Designing a minibinder for a Prevotellaceae helix-turn-helix transcriptional regulator

The target, a helix-turn-helix transcriptional regulator from Prevotellaceae, or possibly one domain of it: MGVLLKSIRKILVELIDRIDSGECATTDEQERMFLDLCTMIADKERRVSKYEACRYLNMSRAKFDRYVSEGRIPHGRKSPGFKELSWSLAELDSCKLNKC

The starting binder: NNSKKLSEKYLNFLYYFIMLAEALALEARENAEEDIEFAKKVLKKGKKHTKKILKKVKKYDSKIAKKVIKEAKEVLKLIEEIEKEIKEKEQ

This is the structural model for those sequences.
Amino acid sequence: MGVLLKSIRKILVELIDRIDSGECATTDEQERMFLDLCTMIADKERRVSKYEACRYLNMSRAKFDRYVSEGRIPHGRKSPGFKELSWSLAELDSCKLNKC
Amino acid sequence: NNSKKLSEKYLNFLYYFIMLAEALALEARENAEEDIEFAKKVLKKGKKHTKKILKKVKKYDSKIAKKVIKEAKEVLKLIEEIEKEIKEKEQ
Repeated sequence: MGVLLKSIRKILVELIDRIDSGECATTDEQERMFLDLCTMIADKERRVSKYEACRYLNMSRAKFDRYVSEGRIPHGRKSPGFKELSWSLAELDSCKLNKC
Repeated sequence: NNSKKLSEKYLNFLYYFIMLAEALALEARENAEEDIEFAKKVLKKGKKHTKKILKKVKKYDSKIAKKVIKEAKEVLKLIEEIEKEIKEKEQ
């Protein structure tokens, strides 16, 4: 895991350098493709408990539970390494549009 | 001529995209047992985007375009091999 993540980081750093130097250019379509892949990584890499999710969204547990029951927040998922349900930060970020 | 210069900047980006797609495919293989549905999703999206890139790049014959074409074909082969491995483990 650490080796592959280090390789991904190196690729991204080099890409940023070349964009900044004008050696790379991108279309809107390719930016969307890139974000599509990066969103999947974020979902996998960062998961939080219900307590942490409530703090992240700045809402009470009661409101959080209600939003889950209403489908505004995805149902929690049991993940490797978590004894209870967890949510990804990507899932919680998509829910901010419904909170505001 | 003028489009060659613009194409090179565009192709330079696509080269890094292909390298990223390869790295993500390898991560999917390594983590498939822990989350097979995530691995399948990563591979499906990586394959879709790599195929689209290959189709767009085939019309160019610059040195960088040939490099992108070669790497894209290798990444597609890798992704298909990993998909086969994952499917066999499900059975």

Every structure and binding effect described here is computed rather than measured.

1. On this prediction, K9S/K41F would make binding weaker. The mutations remove a lysine from each of the binder's first two helices. Neither the starting design nor the variant docks convincingly, so there are no reliable contacts to explain the difference. The starting design remains the parent.

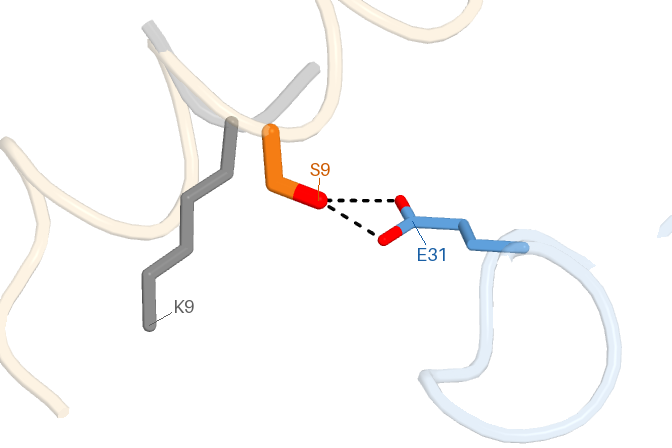
K9S near target E31, with the old binder laid onto the new pose; in the close-ups, old side chains are gray, new ones orange and target residues blue. Only one of the repeated predictions is pictured each time, with dashes for its possible hydrogen bonds; the text counts only contacts that most of the models share.

2. Y10E/I64E leaves the design a stronger predicted binder, and it becomes the parent. A defined pose appears, with E10 on helix 1 lying against the target loop at A25, T26 and T27. E64, on helix 3, makes no consistent contact. A slimmer, polar side chain may suit this loop better than tyrosine, though the pair leaves the credit unassigned.

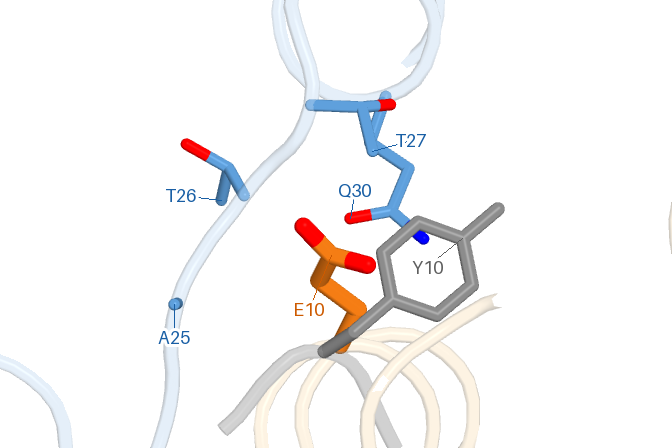
Y10E with target A25, T26, T27 and Q30.

3. Taken on its own, N31F appears to favor binding in the model, and it is carried forward. The helix 1 asparagine only grazed target M1, and the phenylalanine only grazes target L4. More happens elsewhere: binder L20 reaches target L12 and binder E27 hydrogen-bonds to target S7, while binder K52 loses its salt bridge to target E29. The ring may help seat the helix against the target's hydrophobic surface.

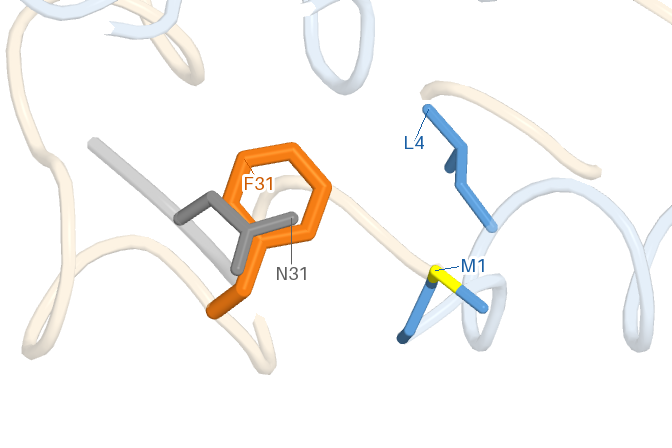
N31F with target M1 and L4.

4. Introducing L24K/K45W is predicted to lower binding sharply, so the parent stays. In the parent, L24 on helix 1 nestles among target L4, I8, L37 and I41, while K45 on helix 2 lies along target D36, L37 and M40 and forms a salt bridge with D36. The variant has no reliable pose. Putting a charge in a greasy patch and removing a charge pair could each be costly.

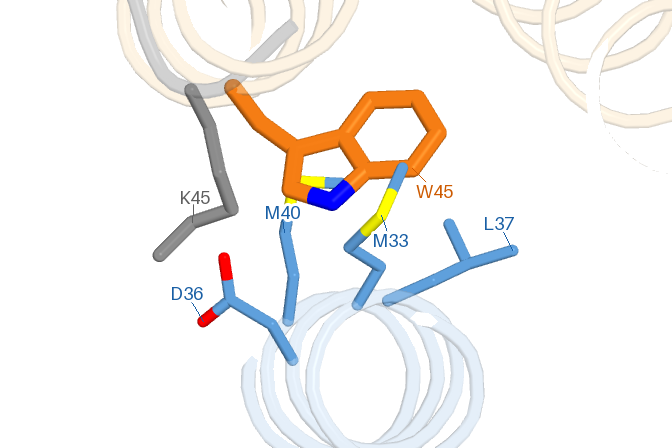
K45W with target M33, D36, L37 and M40.

5. The thing to know about A23V/L24I is that it greatly weakens the predicted interaction, and it is dropped. On helix 1, V23 rests on target I8, which alanine only brushed. I24 keeps target L37 and I41 but loses L4 and I8, and binder E27 lets go of target S7. Both new residues branch close to the backbone, which may spoil the fit even though they are hydrophobic.

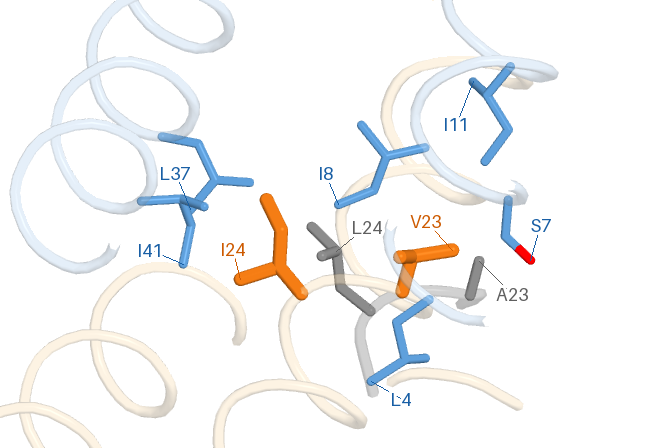
L24I and A23V with target L4, S7, I8, I11, L37 and I41.

6. For L14I/L24E, the computed verdict is strongly detrimental, and the parent stands. Binder L14 had rested against target Q30, and binder L24 in the hydrophobic patch around target L4, I8 and L37; now no convincing pose remains. Lysine, isoleucine and glutamate at position 24 have all accompanied large losses. That suggests a need for leucine's shape as well as its greasiness, although each came with another mutation.

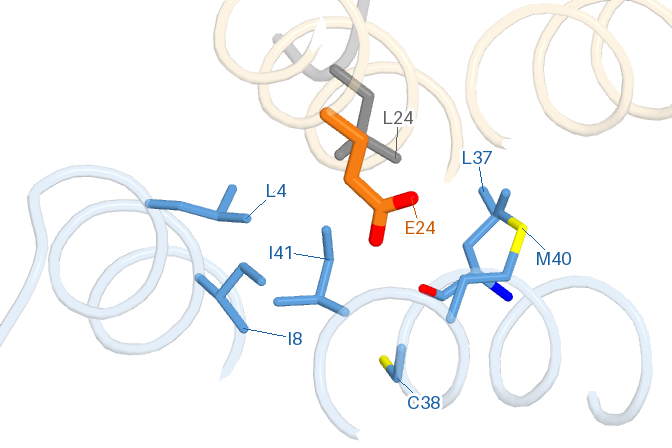
L24E with target L4, I8, L37, C38, M40 and I41.

7. On this prediction, F13W/L14R would make binding much weaker, so it is set aside. Binder F13 on helix 1 sits among target L15, T26, Q30 and F34, with its neighbor L14 also touching Q30. The variant loses its defined pose. Tryptophan may be too large for that pocket, but arginine at position 14 could also be responsible.

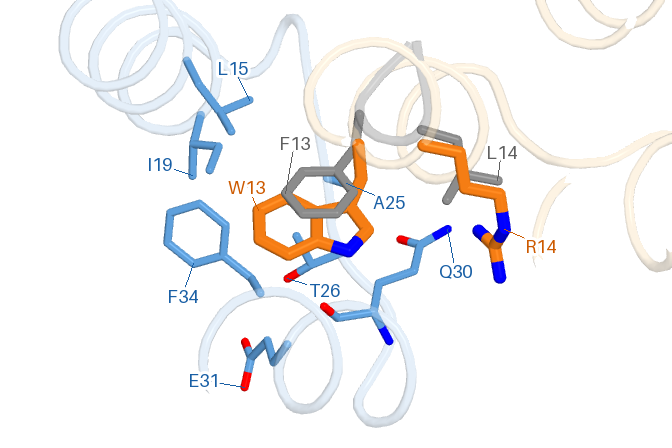
F13W and L14R laid onto the earlier design's pose, with target L15, T26, Q30, E31 and F34.

8. A21H/E22R leaves the design a stronger binder by prediction, and it is the new parent. Neither helix 1 position had a lasting target contact. H21 now leans on target L37, plausibly because its ring spans a gap that alanine cannot, while R22 still has no steady partner. Binder K52 regains its salt bridge to target E29, although binder L24 loses target I41 and binder K45 loses target L37. The individual contributions are unresolved.

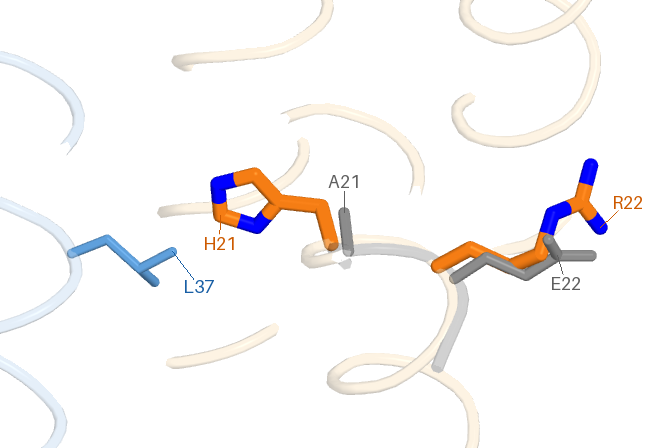
A21H and E22R with target L37.

9. Taken together, M19L/F31N appears to disfavor binding in the model, and it is not kept. Binder M19 lay against target I11, which the shorter leucine hardly reaches. Restoring N31 gives up the phenylalanine's contact with target L4. A new salt bridge between binder K41 and target D93 evidently does not compensate. The result agrees with round 3 in pointing to a useful hydrophobic contact at position 31.

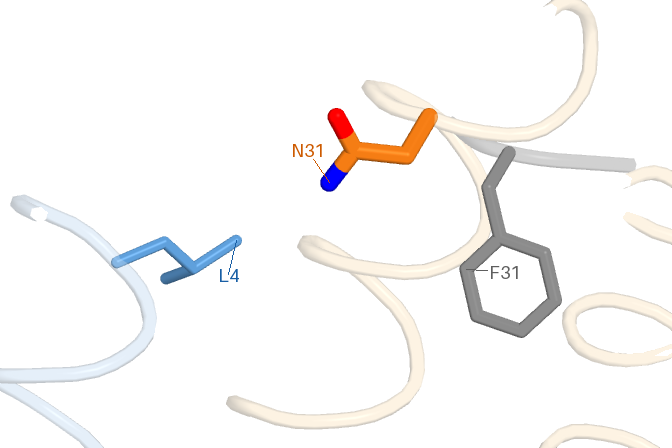
F31N with target L4.

10. Introducing E10Y/F38E is expected to lower binding steeply, and the parent is unchanged. Binder E10 had lain along target A25, T26 and T27, with a backbone hydrogen bond linking it to target Q30. F38, on helix 2, had covered target L4, M40 and K44. The variant no longer docks reliably. Tyrosine at position 10 again coincides with an uncertain pose, but a charge beside target L4 and M40 is an equally plausible cause.

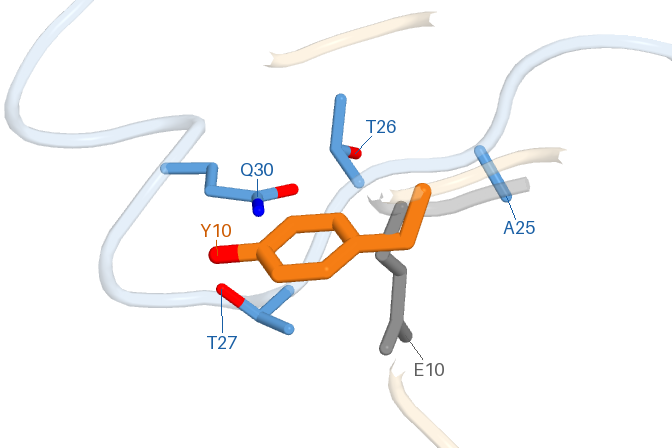
E10Y laid onto the earlier design's pose, with target A25, T26, T27 and Q30.

11. The thing to know about F38L/T50L is that it strengthens the predicted interaction, making it the parent. On helix 2, L38 keeps target L4 and trades M40 and K44 for R46. Position 50 has no persistent target contact before or after. Binder F31 gains target V3 and binder V42 gains target L4, while binder D35 loses a salt bridge to target K44. The smaller leucine may let its neighbors close in, though L50 could help indirectly through the binder's fold.

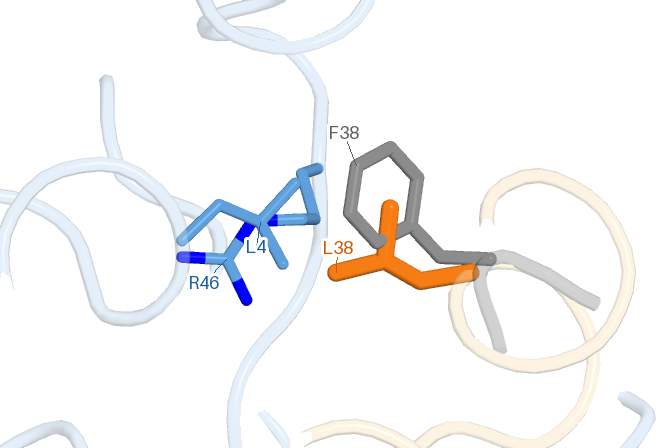
F38L with target L4 and R46, the old binder laid onto the new pose.

12. For L20Y/K45H, the modelled verdict is heavily detrimental, and the variant is discarded. Binder L20 on helix 1 was surrounded by target I8, I11, L12, F34 and L37. Tyrosine keeps only I11 of these and picks up L15, and the whole pose shifts, suggesting that the ring is too bulky for the pocket. Binder H45 still touches target D36 and M40, but a hydrogen bond replaces the salt bridge to D36.

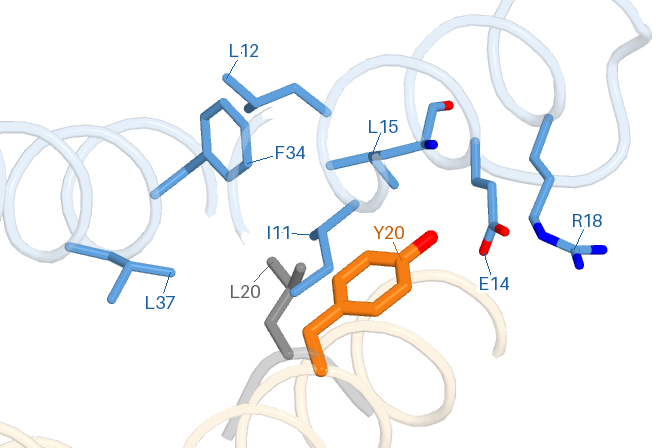
L20Y with target I11, L12, L15, F34 and L37.

13. On this prediction, K41L would make binding about the same, so the parent is retained. The helix 2 lysine touched target M40 and paired with target D43. Leucine keeps M40 and adds target K44, which binder L38 now also reaches. Either that salt bridge is worth little or the added packing offsets its loss.

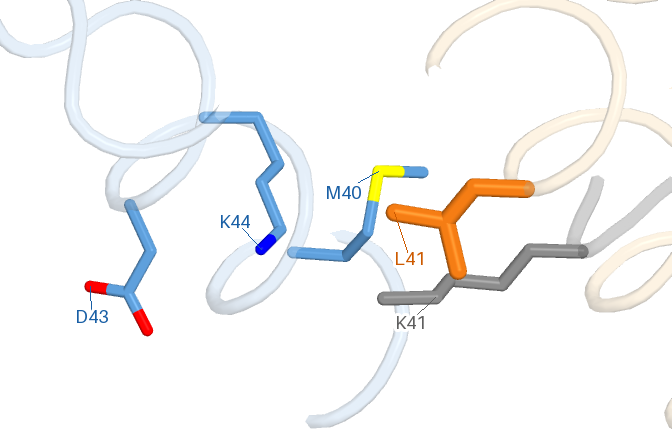
K41L with target M40, D43 and K44.

14. E33K/K45W leaves the design a far weaker predicted binder, and it goes no further. Position 33, on helix 1, makes no steady target contact with either residue. W45 still lies on target D36 and M40 but cannot form the salt bridge. Binder H49 also loses its contact and hydrogen bond with D36, and binder K41 loses target M40. Every replacement of K45 has come with a large loss, hinting that a slender, positive side chain matters here, though none was tested alone.

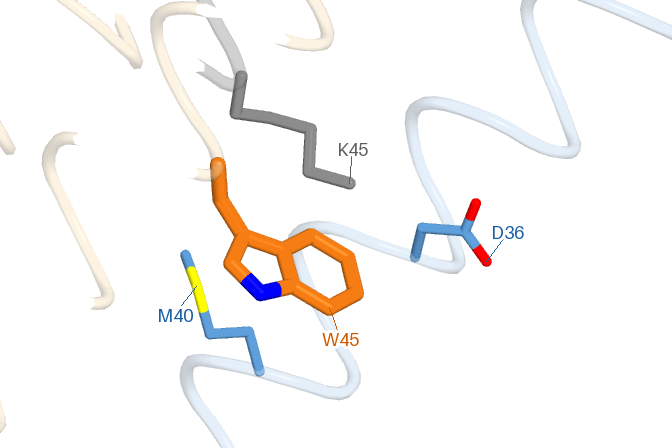
K45W with target D36 and M40.

15. Taken as a pair, Y16L/E27K appears to disfavor binding strongly in the model, and the parent holds. Binder Y16 on helix 1 hydrogen-bonded to target E14 and R18 and also touched L15 and C24. Leucine, with no hydroxyl, retains only packing against L15 and R18. K27 touches target V3 and S7 just as glutamate did. The lost tyrosine contacts are the more visible explanation, but the charge reversal may contribute.

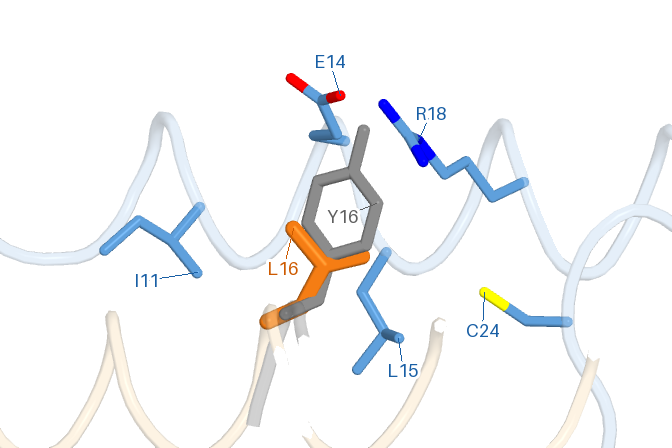
Y16L with target I11, E14, L15, R18 and C24.

16. Introducing H21K/L38M is predicted to lower binding drastically, so it is not adopted. Binder H21 had rested on target L37, and binder L38 on target L4 and R46. With long, flexible side chains at both positions, no dependable pose emerges. Lysine may be a poor partner for L37, or methionine may fit less snugly than leucine; the pair cannot tell us which.

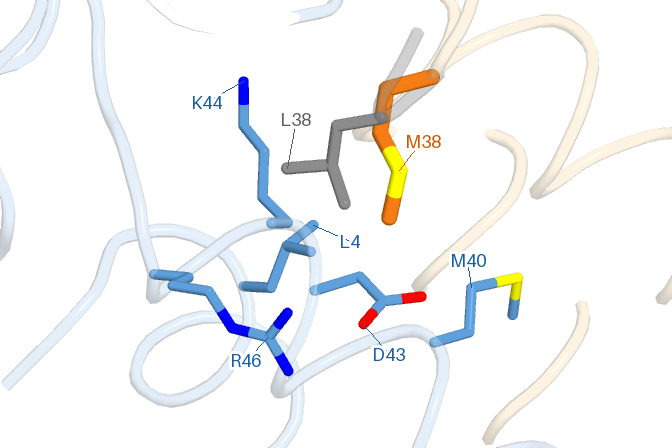
L38M with target L4, M40, D43, K44 and R46.

17. The thing to know about F13L is that it severely weakens the predicted interaction, and the parent keeps its phenylalanine. This mutation alone is enough to lose the pose. Leucine is still hydrophobic, but probably cannot fill the space between target L15, T26, Q30 and F34. Along with the tryptophan variant in round 7, this suggests a pocket closely matched to a phenyl ring.

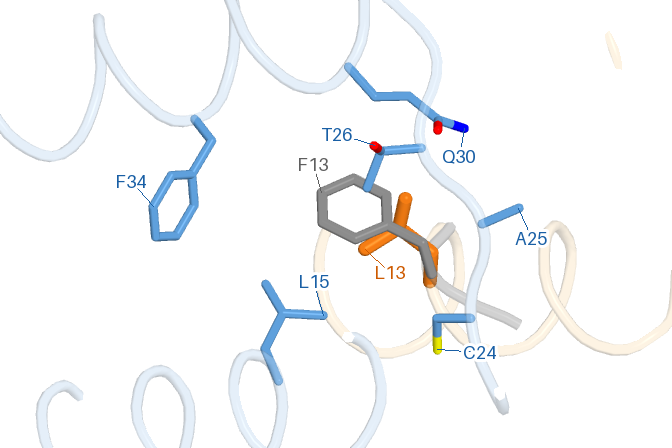
F13L with target L15, C24, A25, T26, Q30 and F34.

18. For K9V, the computed verdict is strongly detrimental, and the lysine stays. Binder K9 on helix 1 runs along the target loop from G22 to A25 and hydrogen-bonds to the G22 backbone. Valine keeps contact with target E23, C24 and A25, including the backbone-to-backbone bond with A25, but loses G22. Binder E10 also loses target A25 and its bond to target Q30. Lysine's reach and amino group seem to secure the loop, which is consistent with the serine variant in round 1.

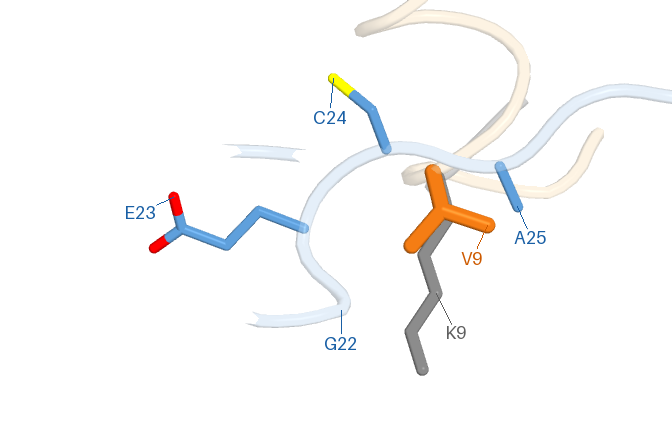
K9V with target G22, E23, C24 and A25.

19. On this prediction, E34R/V42I would make binding essentially no different, and the parent remains. On helix 1, E34 only skimmed target S49, whereas arginine reaches target L97. On helix 2, I42 touches target L4 and M40 just as valine did. Binder L38 gains target K44 and binder F31 loses target V3, so these small exchanges may cancel.

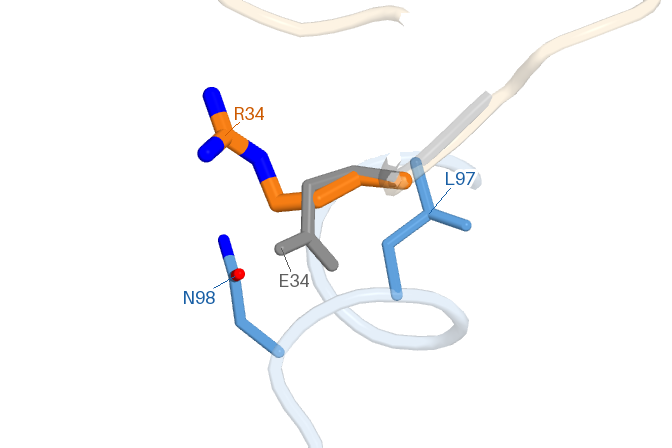
E34R with target L97 and N98, the old binder laid onto the new pose.

The best design overall comes from round 11 and carries Y10E/A21H/E22R/N31F/F38L/T50L/I64E. It has a confidently modelled interface and is predicted to bind far better than the starting design.

Its sequence: NNSKKLSEKELNFLYYFIMLHRALALEAREFAEEDIELAKKVLKKGKKHLKKILKKVKKYDSKEAKKVIKEAKEVLKLIEEIEKEIKEKEQ

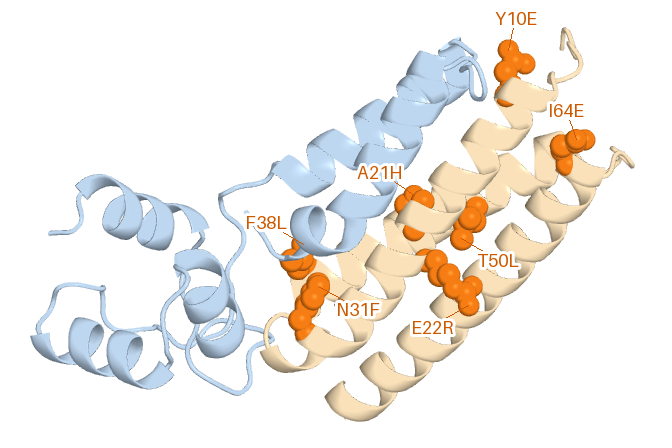
The whole final complex, with the target pale blue, the binder pale orange and side chains that differ from the start as orange spheres.

So what does this target want? The predictions favor a closely fitted hydrophobic face on the binder's helix 1. Phenylalanine at 13 fills the pocket by target L15 and F34, and leucines at 20 and 24 cover the surface around target I8 and L37. Binder F17 and I53, never mutated, add packing on target M33, while binder H21 rests on target L37. Binder F31, L38 and V42 gather around target L4.

Around that core, the predictions favor polar side chains that reach specific partners: binder K9 and E10 at the target's G22 to T27 loop, binder Y16 at target E14 and R18, and binder K45, K48 and H49 at target D36. The evidence is cleanest for K9, F13 and F31, which single mutations isolate. Binder positions 34, 41 and 42 look more forgiving.

The predictions argue against charges at binder positions 24 and 38, a bulky ring at 20, and trading away K9, Y16 or K45. Even conservative swaps deserve caution, since F13L shows that a side chain can stay hydrophobic and still lose much of the predicted binding.